Substitutions in a helical minibinder against a hydrothermal vent lipoprotein

The site on this putative lipoprotein, from a hydrothermal vent metagenome, is mostly β-sheet, with hydrophobic side chains lying among lysines and arginines. A binder has to cover the nonpolar surface without stranding those charges. The starting design was an 84-residue helical minibinder.

Target sequence: MKKIQTFLTLFSLFFLLGGCVNKTYSQQERIFLVFKTSSIKYADLGFMYEGEEDLKIEMYSNGQALKALKISQTSICLSLFECLDKKTFNQKVLSEYYPHDILSHILRGDKIFSSQNLLNEKNGFSQKISNIGKYEIDYRVLDNKIIFRDTLNAITIKVKRLK

Starting binder: QTVPELFADLFQRLRQNNPEARAYFRSIFEALFADDDDRDEAFERFVQNIRQNRNPRDFFRRFSDDFAFLDRDDIRIIIDRILQ

Folding the sequences together gives this model.
């Protein structure tokens, strides 16, 4: 009897706390971001908002959030005025030879290229993926750190989740 | 150039009470010590040390993992954006 009442009481309190957490969630997932391509060079603190299908990174300039990277199921938007489908974004910013969803996978620390050449590491995994003339990728997801390098296309993407 | 040398101009702006430099270092302390009870005190102590021209060794030691993650080119990109 007392154990059942204690369980129900704790269970009800858990639901109430869950509601409050939802109202204060996600505005405080801090990261260090490095995003370097032939046309874009950015490195700084930012905030990452992660949903099931969507991802947003707010990047600061002079203490204000002046740039945002938004990824949806169908598009990637960089800054306030340009949204491209994922294929076109990759052609213009990354590489035409990348899978359309690669940027979302990198930023989430997911496996890329369908787990090609996956190696287990002490604190995560790595993938080394080469295709002559198209890309040469070294990708590591270890602890709270993500490092993606394509030395052929001169692309570097790093994310460190801060706590 | 060493990591402390890359920060030299930003430290000078902090000594001059530049509000952008101060805001940037506060953002670092907030990001890295979000749950630390003495975060604000540690930040003010850091600012006072820089203003007194003391060696910021404790700052670089405290963030050594972050400086291993960011290479010198990444740090230069950050600093150049703040100083512009």
């Amino acid at each position: 009897m007392k154990k059942i009442q204690t369980f129900l009481t704790l269970f009800s309190l858990f639901f109430l706390l869950g509601g409050c957490v939802n109202k204060t969630y996600s505005q405080q997932e801090r990261i260090f971001l490095v995003f370097k391509t032939s046309s874009i060079k950015y490195a700084d603190l930012g905030f990452m908002y992660e949903g099931e299908e969507d991802l947003k990174i707010e990047m600061y300039s002079n203490g204000q959030a002046l740039k945002a990277l938004k990824i949806s199921q169908t598009s990637i938007c960089l800054s306030l005025f340009e949204c491209l489908d994922k294929k076109t974004f990759n052609q213009k910013v990354l590489s035409e030879y990348y899978p359309h969803d690669i940027l979302s996978h990198i930023l989430r620390g997911d496996k890329i290229f369908s787990s090609q050449n996956l190696l287990n590491e002490k604190n995560g995994f790595s993938q080394k993926i080469s295709n002559i003339g198209k890309y040469e990728i070294d990708y590591r997801v270890l602890d709270n750190k993500i490092i993606f390098r394509d030395t052929l296309n001169a692309i570097t993407i790093k994310v460190k989740r801060l706590k | 150039q060493t990591v402390p040398e890359l920060f030299a101009d930003l430290f000078q702006r902090l000594r001059q009470n530049n509000p952008e430099a101060r805001a940037y270092f506060r953002s670092i302390f907030e990001a890295l010590f979000a749950d630390d009870d003495d975060r604000d005190e540690a930040f003010e102590r850091f600012v006072q040390n820089i203003r007194q021209n003391r060696n910021p060794r404790d700052f670089f030691r405290r963030f050594s993992d972050d400086f291993a993650f960011l290479d010198r080119d990444d740090i230069r990109i950050i600093i150049d954006r703040i100083l512009q």

All structures and effects reported here came from a structural model and are plausible but untested predictions. Each mutant was compared with the parent sequence, meaning the best design up to that point.

1. The first mutant was E20N+L32E+R81W. Binder Glu20 had grazed target Asn62, Leu32 had rested on target Leu162, and Arg81 had lain against target Tyr42 while hydrogen-bonding to the Tyr60 backbone. Computed binding went down, and the starting design remained the parent. The model could not place the mutant reliably. Putting a carboxylate beside a leucine or removing the hydrogen bond may have contributed.

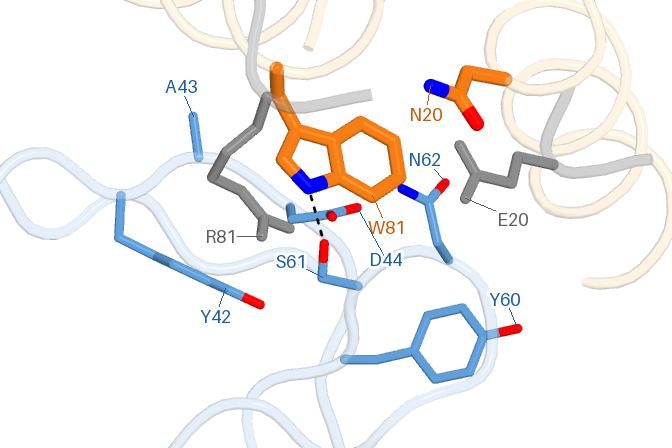
R81W and E20N near target Tyr42, Tyr60 and Asn62, with old side chains gray, new ones orange and target residues blue. Here and below, any dashes link polar atoms that lie close in one sampled model; the text counts only contacts that most of the models share.

2. A68D changed an alanine in binder helix 4 that had no lasting contact with the target. It was predicted to destabilize the complex severely and was dropped. No dependable binding mode emerged, so contacts offered no explanation. Aspartate favors helices less than alanine does and may have disturbed this one.

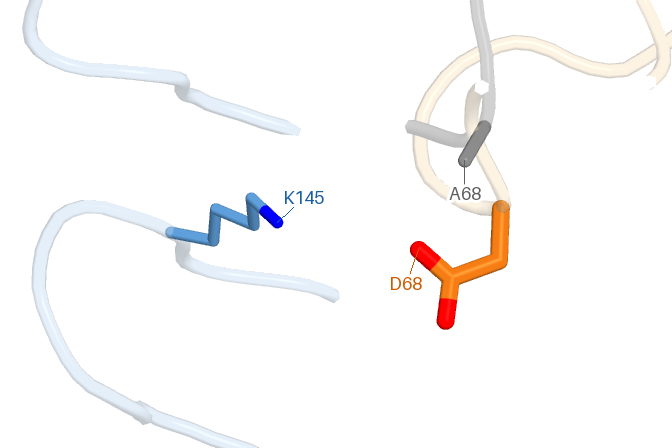
A68D near target Lys145.

3. In D66F+D73E+R81N, binder Asp66 had touched target Phe32 and paired with Lys160, Asp73 had paired with target Lys36, and Arg81 had contacted target Tyr42 and Tyr60. The mutant was superior by the score and became the parent sequence. Phe66 lay against target Phe32, which binder Ile78 now reached too, leaving target Asp44. Glu73 kept the salt bridge and also lay along target Lys36, while Asn81 only skimmed the surface. An aromatic partner for the exposed phenylalanine plausibly outweighed the lost salt bridge, although no substitution was isolated.

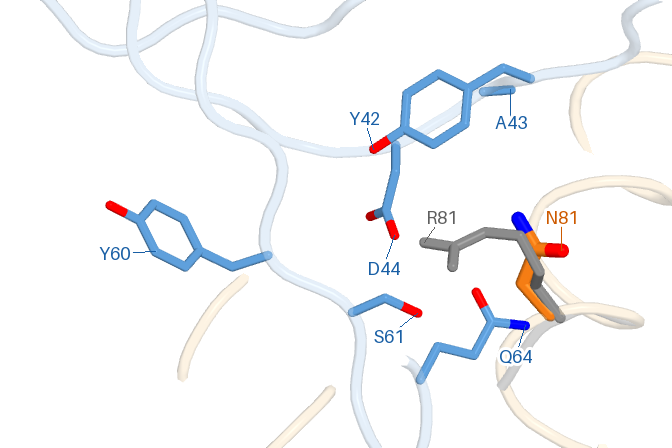
R81N near target Tyr42, Ala43, Asp44 and Tyr60.

4. Next came L32I+A34K+F69Y. Binder Leu32 had met target Leu162, and Ala34 had brushed target Lys163. Phe69, in helix 4, had nestled among target Lys145, Ile147, Lys158, Val159 and Lys160, with a backbone hydrogen bond to Lys158. Computed binding fell, so the parent stayed. Ile32 lost touch with the target, Lys34 remained marginal, and Tyr69 kept everything except target Val159. The added hydroxyl may have suited this bed of mostly aliphatic carbon poorly, but the loss at binder position 32 could also account for the result.

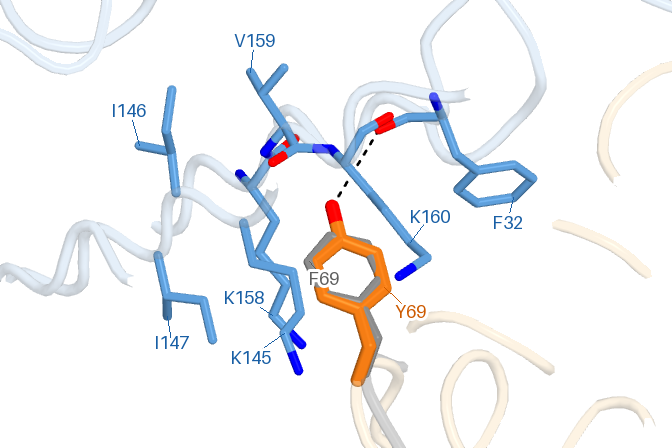
F69Y among target Lys145, Ile147, Lys158, Val159 and Lys160.

5. F66L+E73D+I77Q altered binder Phe66, which had covered target Phe32; Glu73, paired with target Lys36; and Ile77, which had spanned target Lys36, Lys41, Tyr42 and Ala43. It was inferior by the score and was not kept. Leu66 still reached target Phe32 and added Lys160, but Asp73 and Gln77 made only glancing contacts, and binder Asp71 lost its bridge to target Lys36. A shorter acid and a polar replacement for isoleucine probably loosened helix 5.

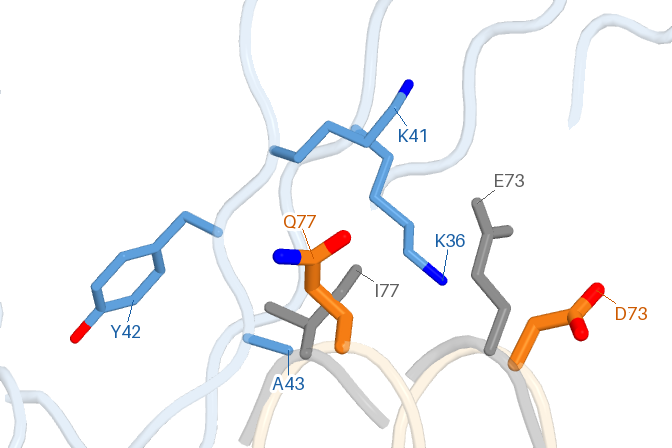
I77Q and E73D near target Lys36, Lys41, Tyr42 and Ala43.

6. I50V+P56F+F69W combined two binder positions lacking regular target contact with Phe69, seated by target Ile147 and its flanking lysines. The set was predicted to destabilize the complex and was discarded. Trp69 gained target Phe32 but lost Ile147 and the backbone hydrogen bond, and binder Asp65 parted from target Lys145. Several peripheral hydrophobic contacts were also exchanged. The larger ring may have shifted the binder, though the other two substitutions could have affected its fold.

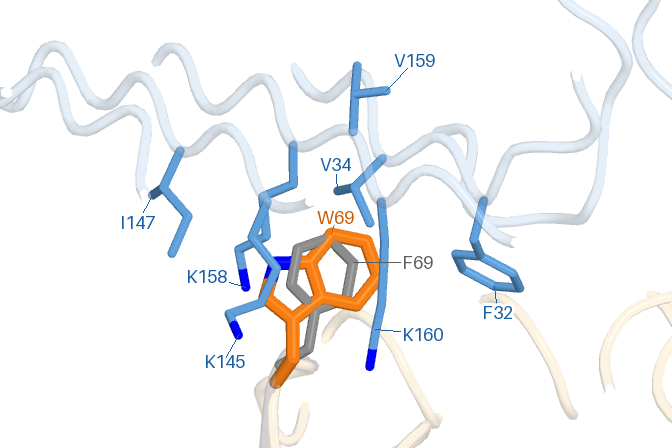
F69W among target Phe32, Ile147, Lys158 and Lys160.

7. Y24R+L32Q lay in binder helix 2. Tyr24, hydrogen-bonded to target Asp44 in the starting design, by now only grazed Asn62, and Leu32 had touched target Leu162. Computed binding went up, and this mutant became the parent sequence. Arg24 formed a salt bridge with target Asp44, and Gln32 hydrogen-bonded to target Lys160. Both long polar side chains had found complementary partners, which likely explained the gain.

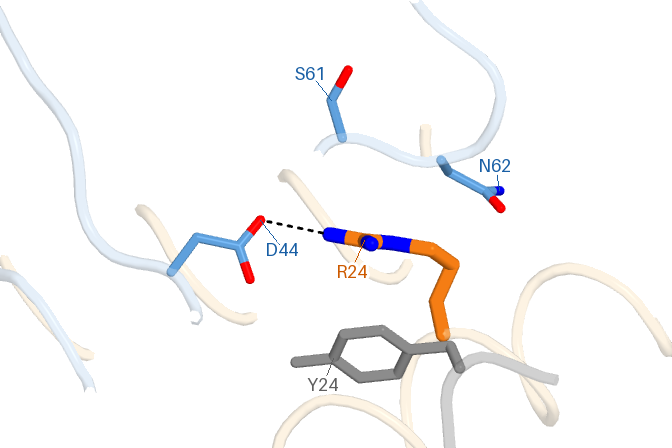
Y24R near target Asp44, Ser61 and Asn62.

8. R24Y+F66Q+D74R replaced binder Arg24, paired with target Asp44; Phe66, on target Phe32; and Asp74, which had touched target Val34 and bridged Lys36 and Lys158. The mutant was far inferior by the score and was set aside. Its placement was uncertain. An arginine between two target lysines would be expected to be repelled, and the other substitutions removed an ion pair and an aromatic contact.

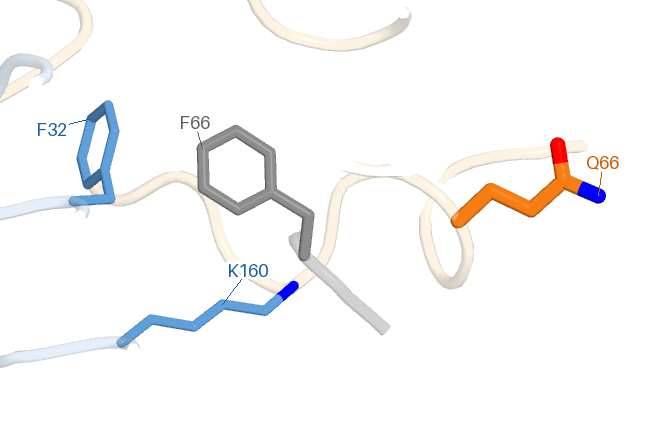
F66Q near target Phe32 and Lys160, with the mutant laid onto the earlier design's pose.

9. In N49I+F69T+D74E, binder Asn49 had made no regular target contact, Phe69 had covered target Ile147 and its neighbors, and Asp74 had bridged target Lys36 and Lys158. Computed binding dropped sharply, leaving the parent in place. No trustworthy complex was obtained. Glutamate preserved the charge at position 74, so the likelier cause was a threonine too small to replace the ring.

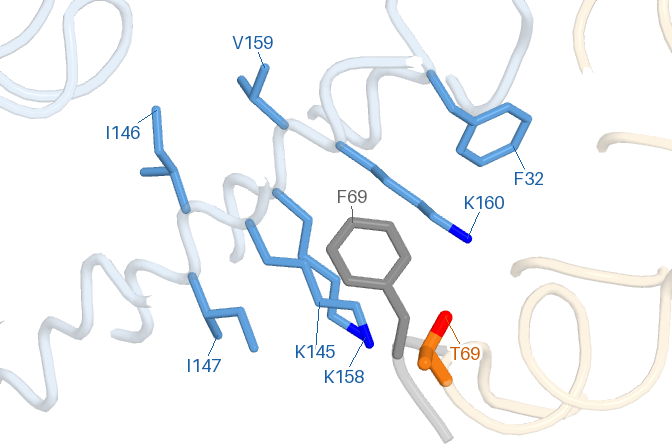
F69T among target Lys145, Ile147, Lys158 and Lys160.

10. R24L+F69D+N81Y changed binder Arg24, the partner of target Asp44; Phe69, on target Ile147; and Asn81, which had skimmed target Ala43 and Asp44. The combination was predicted to destabilize the complex greatly and was rejected. The model settled on no clear arrangement. Although lysines surrounded binder position 69, an aspartate there presumably could not replace the nonpolar contact, and the Arg24 ion pair was gone as well.

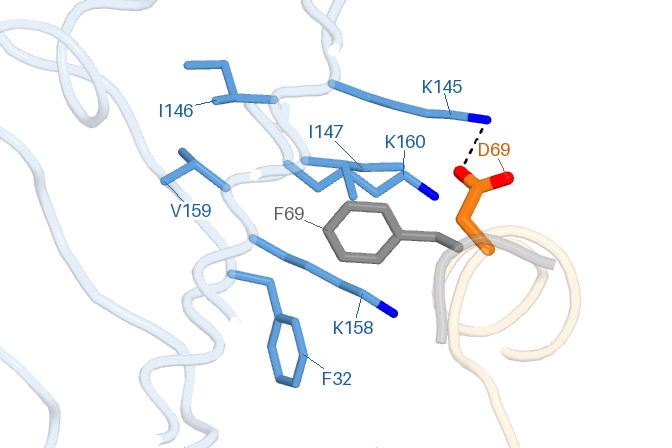
F69D among target Lys145, Ile147, Lys158 and Lys160.

11. R24W+D74Q neutralized two binder residues: Arg24, paired with target Asp44, and Asp74, paired with target Lys36 and Lys158. The parent was retained, since computed binding went down steeply. The mutant's position could not be established. Neither new side chain can form a salt bridge, which suggested that charge mattered at one or both sites.

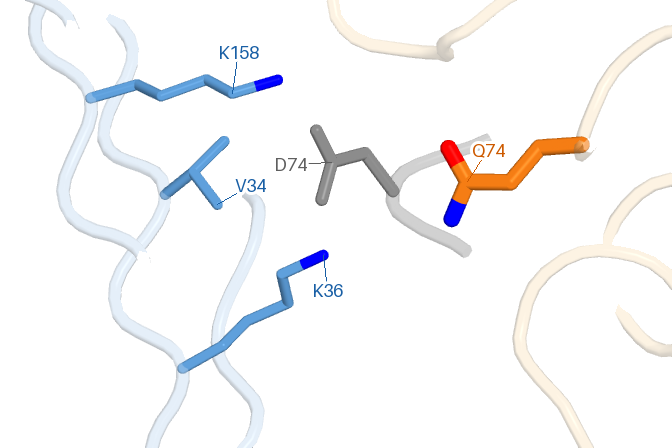
D74Q near target Val34, Lys36 and Lys158, with the mutant laid onto the earlier design's pose.

12. R24I alone replaced the binder arginine that had paired with target Asp44. By the score it was much inferior, and it was not carried forward. Ile24 found no lasting partner, and binder Gln32 lost its hydrogen bond to target Lys160. A new bridge from binder Glu30 to target Arg30 did not compensate. Position 24 was thus important in its own right, probably because a short, branched hydrocarbon lacked arginine's reach and charge.

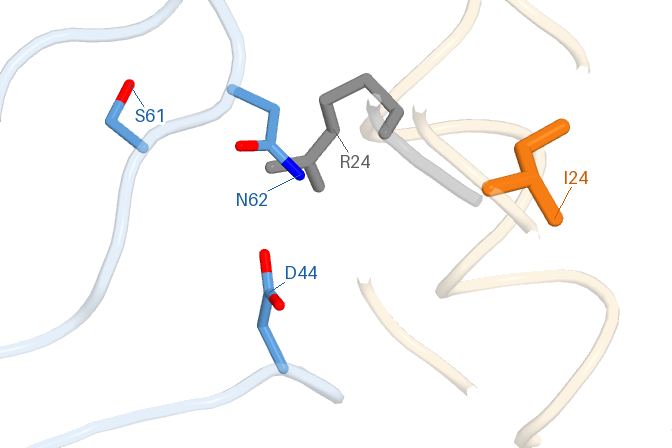
R24I near target Asp44, Ser61 and Asn62.

13. R24W+D71G+E73D involved three charged binder residues. Arg24 had paired with target Asp44, loop residue Asp71 with target Lys36 and Arg149, and Glu73 with target Lys36 and Lys41. A large destabilization of the complex was predicted, and the parent stood. The binder adopted a different pose, in which none of the three new residues held the target. Those ion pairs had probably helped set its orientation.

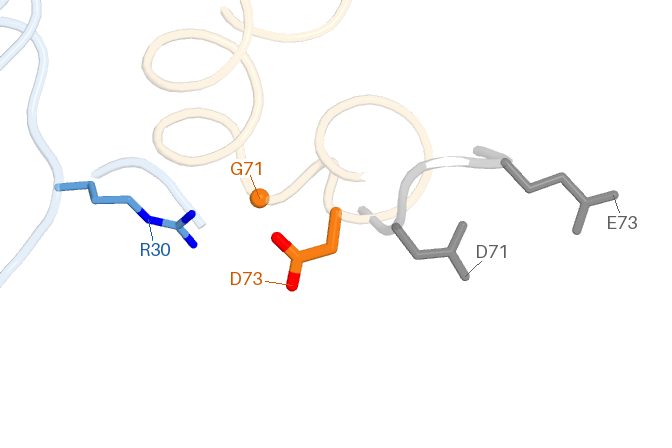
D71G and E73D with target Arg30, the old binder laid onto the new pose.

14. V3P+R24Y+Q32L changed binder Val3, which had no regular target contact, and restored the starting residues in place of Arg24 and Gln32, the partners of target Asp44 and Lys160. Computed binding decreased, and the mutant was dropped. Leu32 returned to target Leu162, while Tyr24 and Pro3 made no consistent contact. This agreed with a preference for the polar pair, though the proline may have contributed.

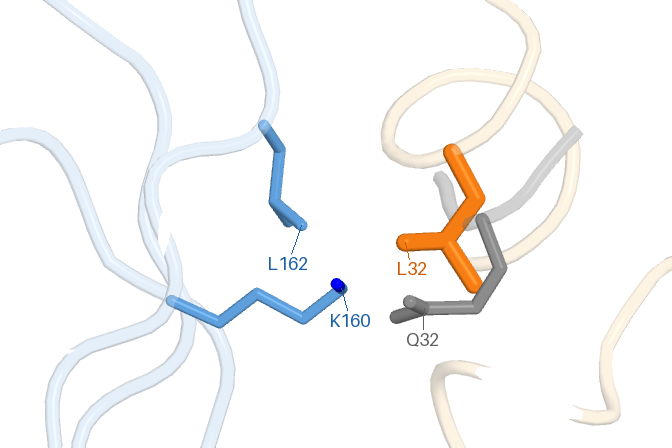
Q32L near target Lys160 and Leu162.

15. D74E lengthened the binder acid that had touched target Val34 and bridged Lys36 and Lys158. Computed binding was essentially unchanged, so the parent kept Asp74. Glu74 preserved those contacts and lay along both lysines. Elsewhere, binder Arg24 and Gln32 lost their polar links and Glu73 no longer lay along target Lys36, while binder Glu30 paired with target Arg30 and Asn81 hydrogen-bonded to target Asp44. These exchanges apparently balanced, so the Arg24 bridge was not indispensable. Position 74 tolerated either acid, which pointed to the other substitutions in mutant 9.

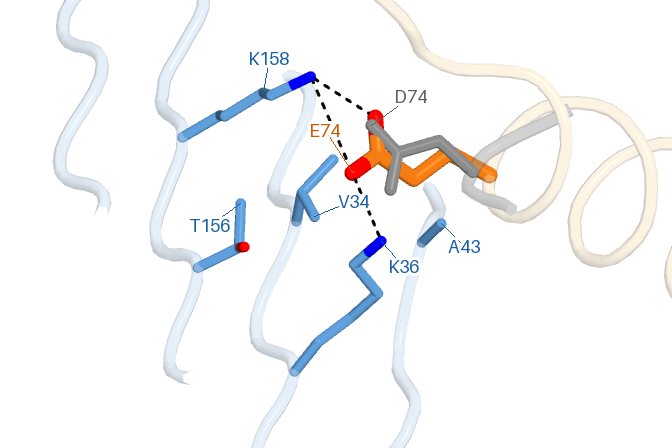
D74E near target Val34, Lys36 and Lys158.

16. F43A removed a ring from binder helix 3 that had no persistent contact with the target. It was predicted to stabilize the complex and was adopted. Ala43 stayed off the target too, so direct contacts did not explain the gain. The smaller side chain may have let the binder's helices settle differently.

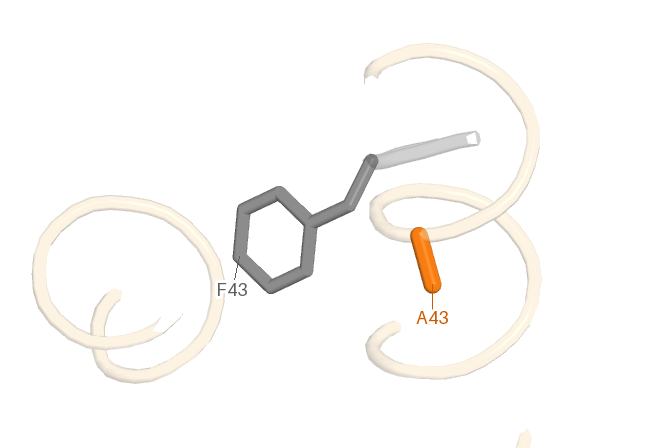
F43A, with the old binder laid onto the new pose and no target residue close enough to draw.

Mutant 16 was the best design overall, far superior to the start by the score, and its interface was modelled with confidence. It carried Y24R+L32Q+F43A+D66F+D73E+R81N.

Final binder: QTVPELFADLFQRLRQNNPEARARFRSIFEAQFADDDDRDEAAERFVQNIRQNRNPRDFFRRFSDFFAFLDREDIRIIIDNILQ

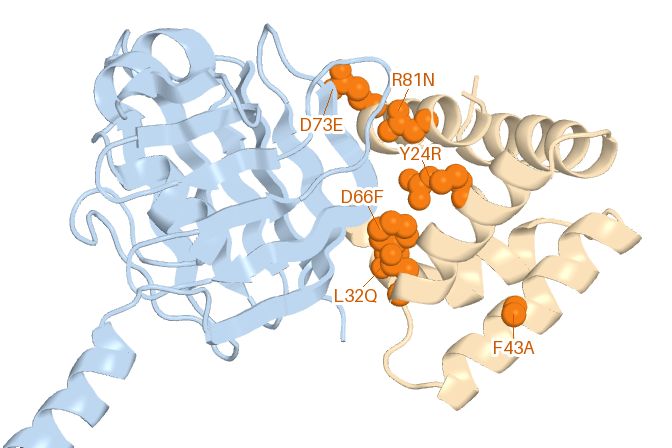
The final complex, with the target pale blue, the binder pale orange and side chains that differ from the start as orange spheres.

The predictions favored a hydrophobic center ringed by matched charges. At the center, binder Phe69 covered target Ile147, Val159 and the stems of three lysines; every mutant replacing it fared worse, though each carried other substitutions. Binder Phe66, Leu70 and Ile78 gathered around target Phe32, Ile77 met target Ala43, and Ile28 and Ala31 covered target Leu45.

At the rim, the model favored acids at binder positions 65, 71, 73 and 74 facing the target's lysines, with glutamate at 73 and either acid at 74. It preferred arginine at 24, opposite target Asp44, alongside glutamine at 32, and alanine over phenylalanine at 43. The predictions argued against aspartate at 68 and isoleucine at 24 and, less directly, against other uncharged residues at 24, small or polar replacements for the hydrophobic center, and neutral or positive side chains at 74.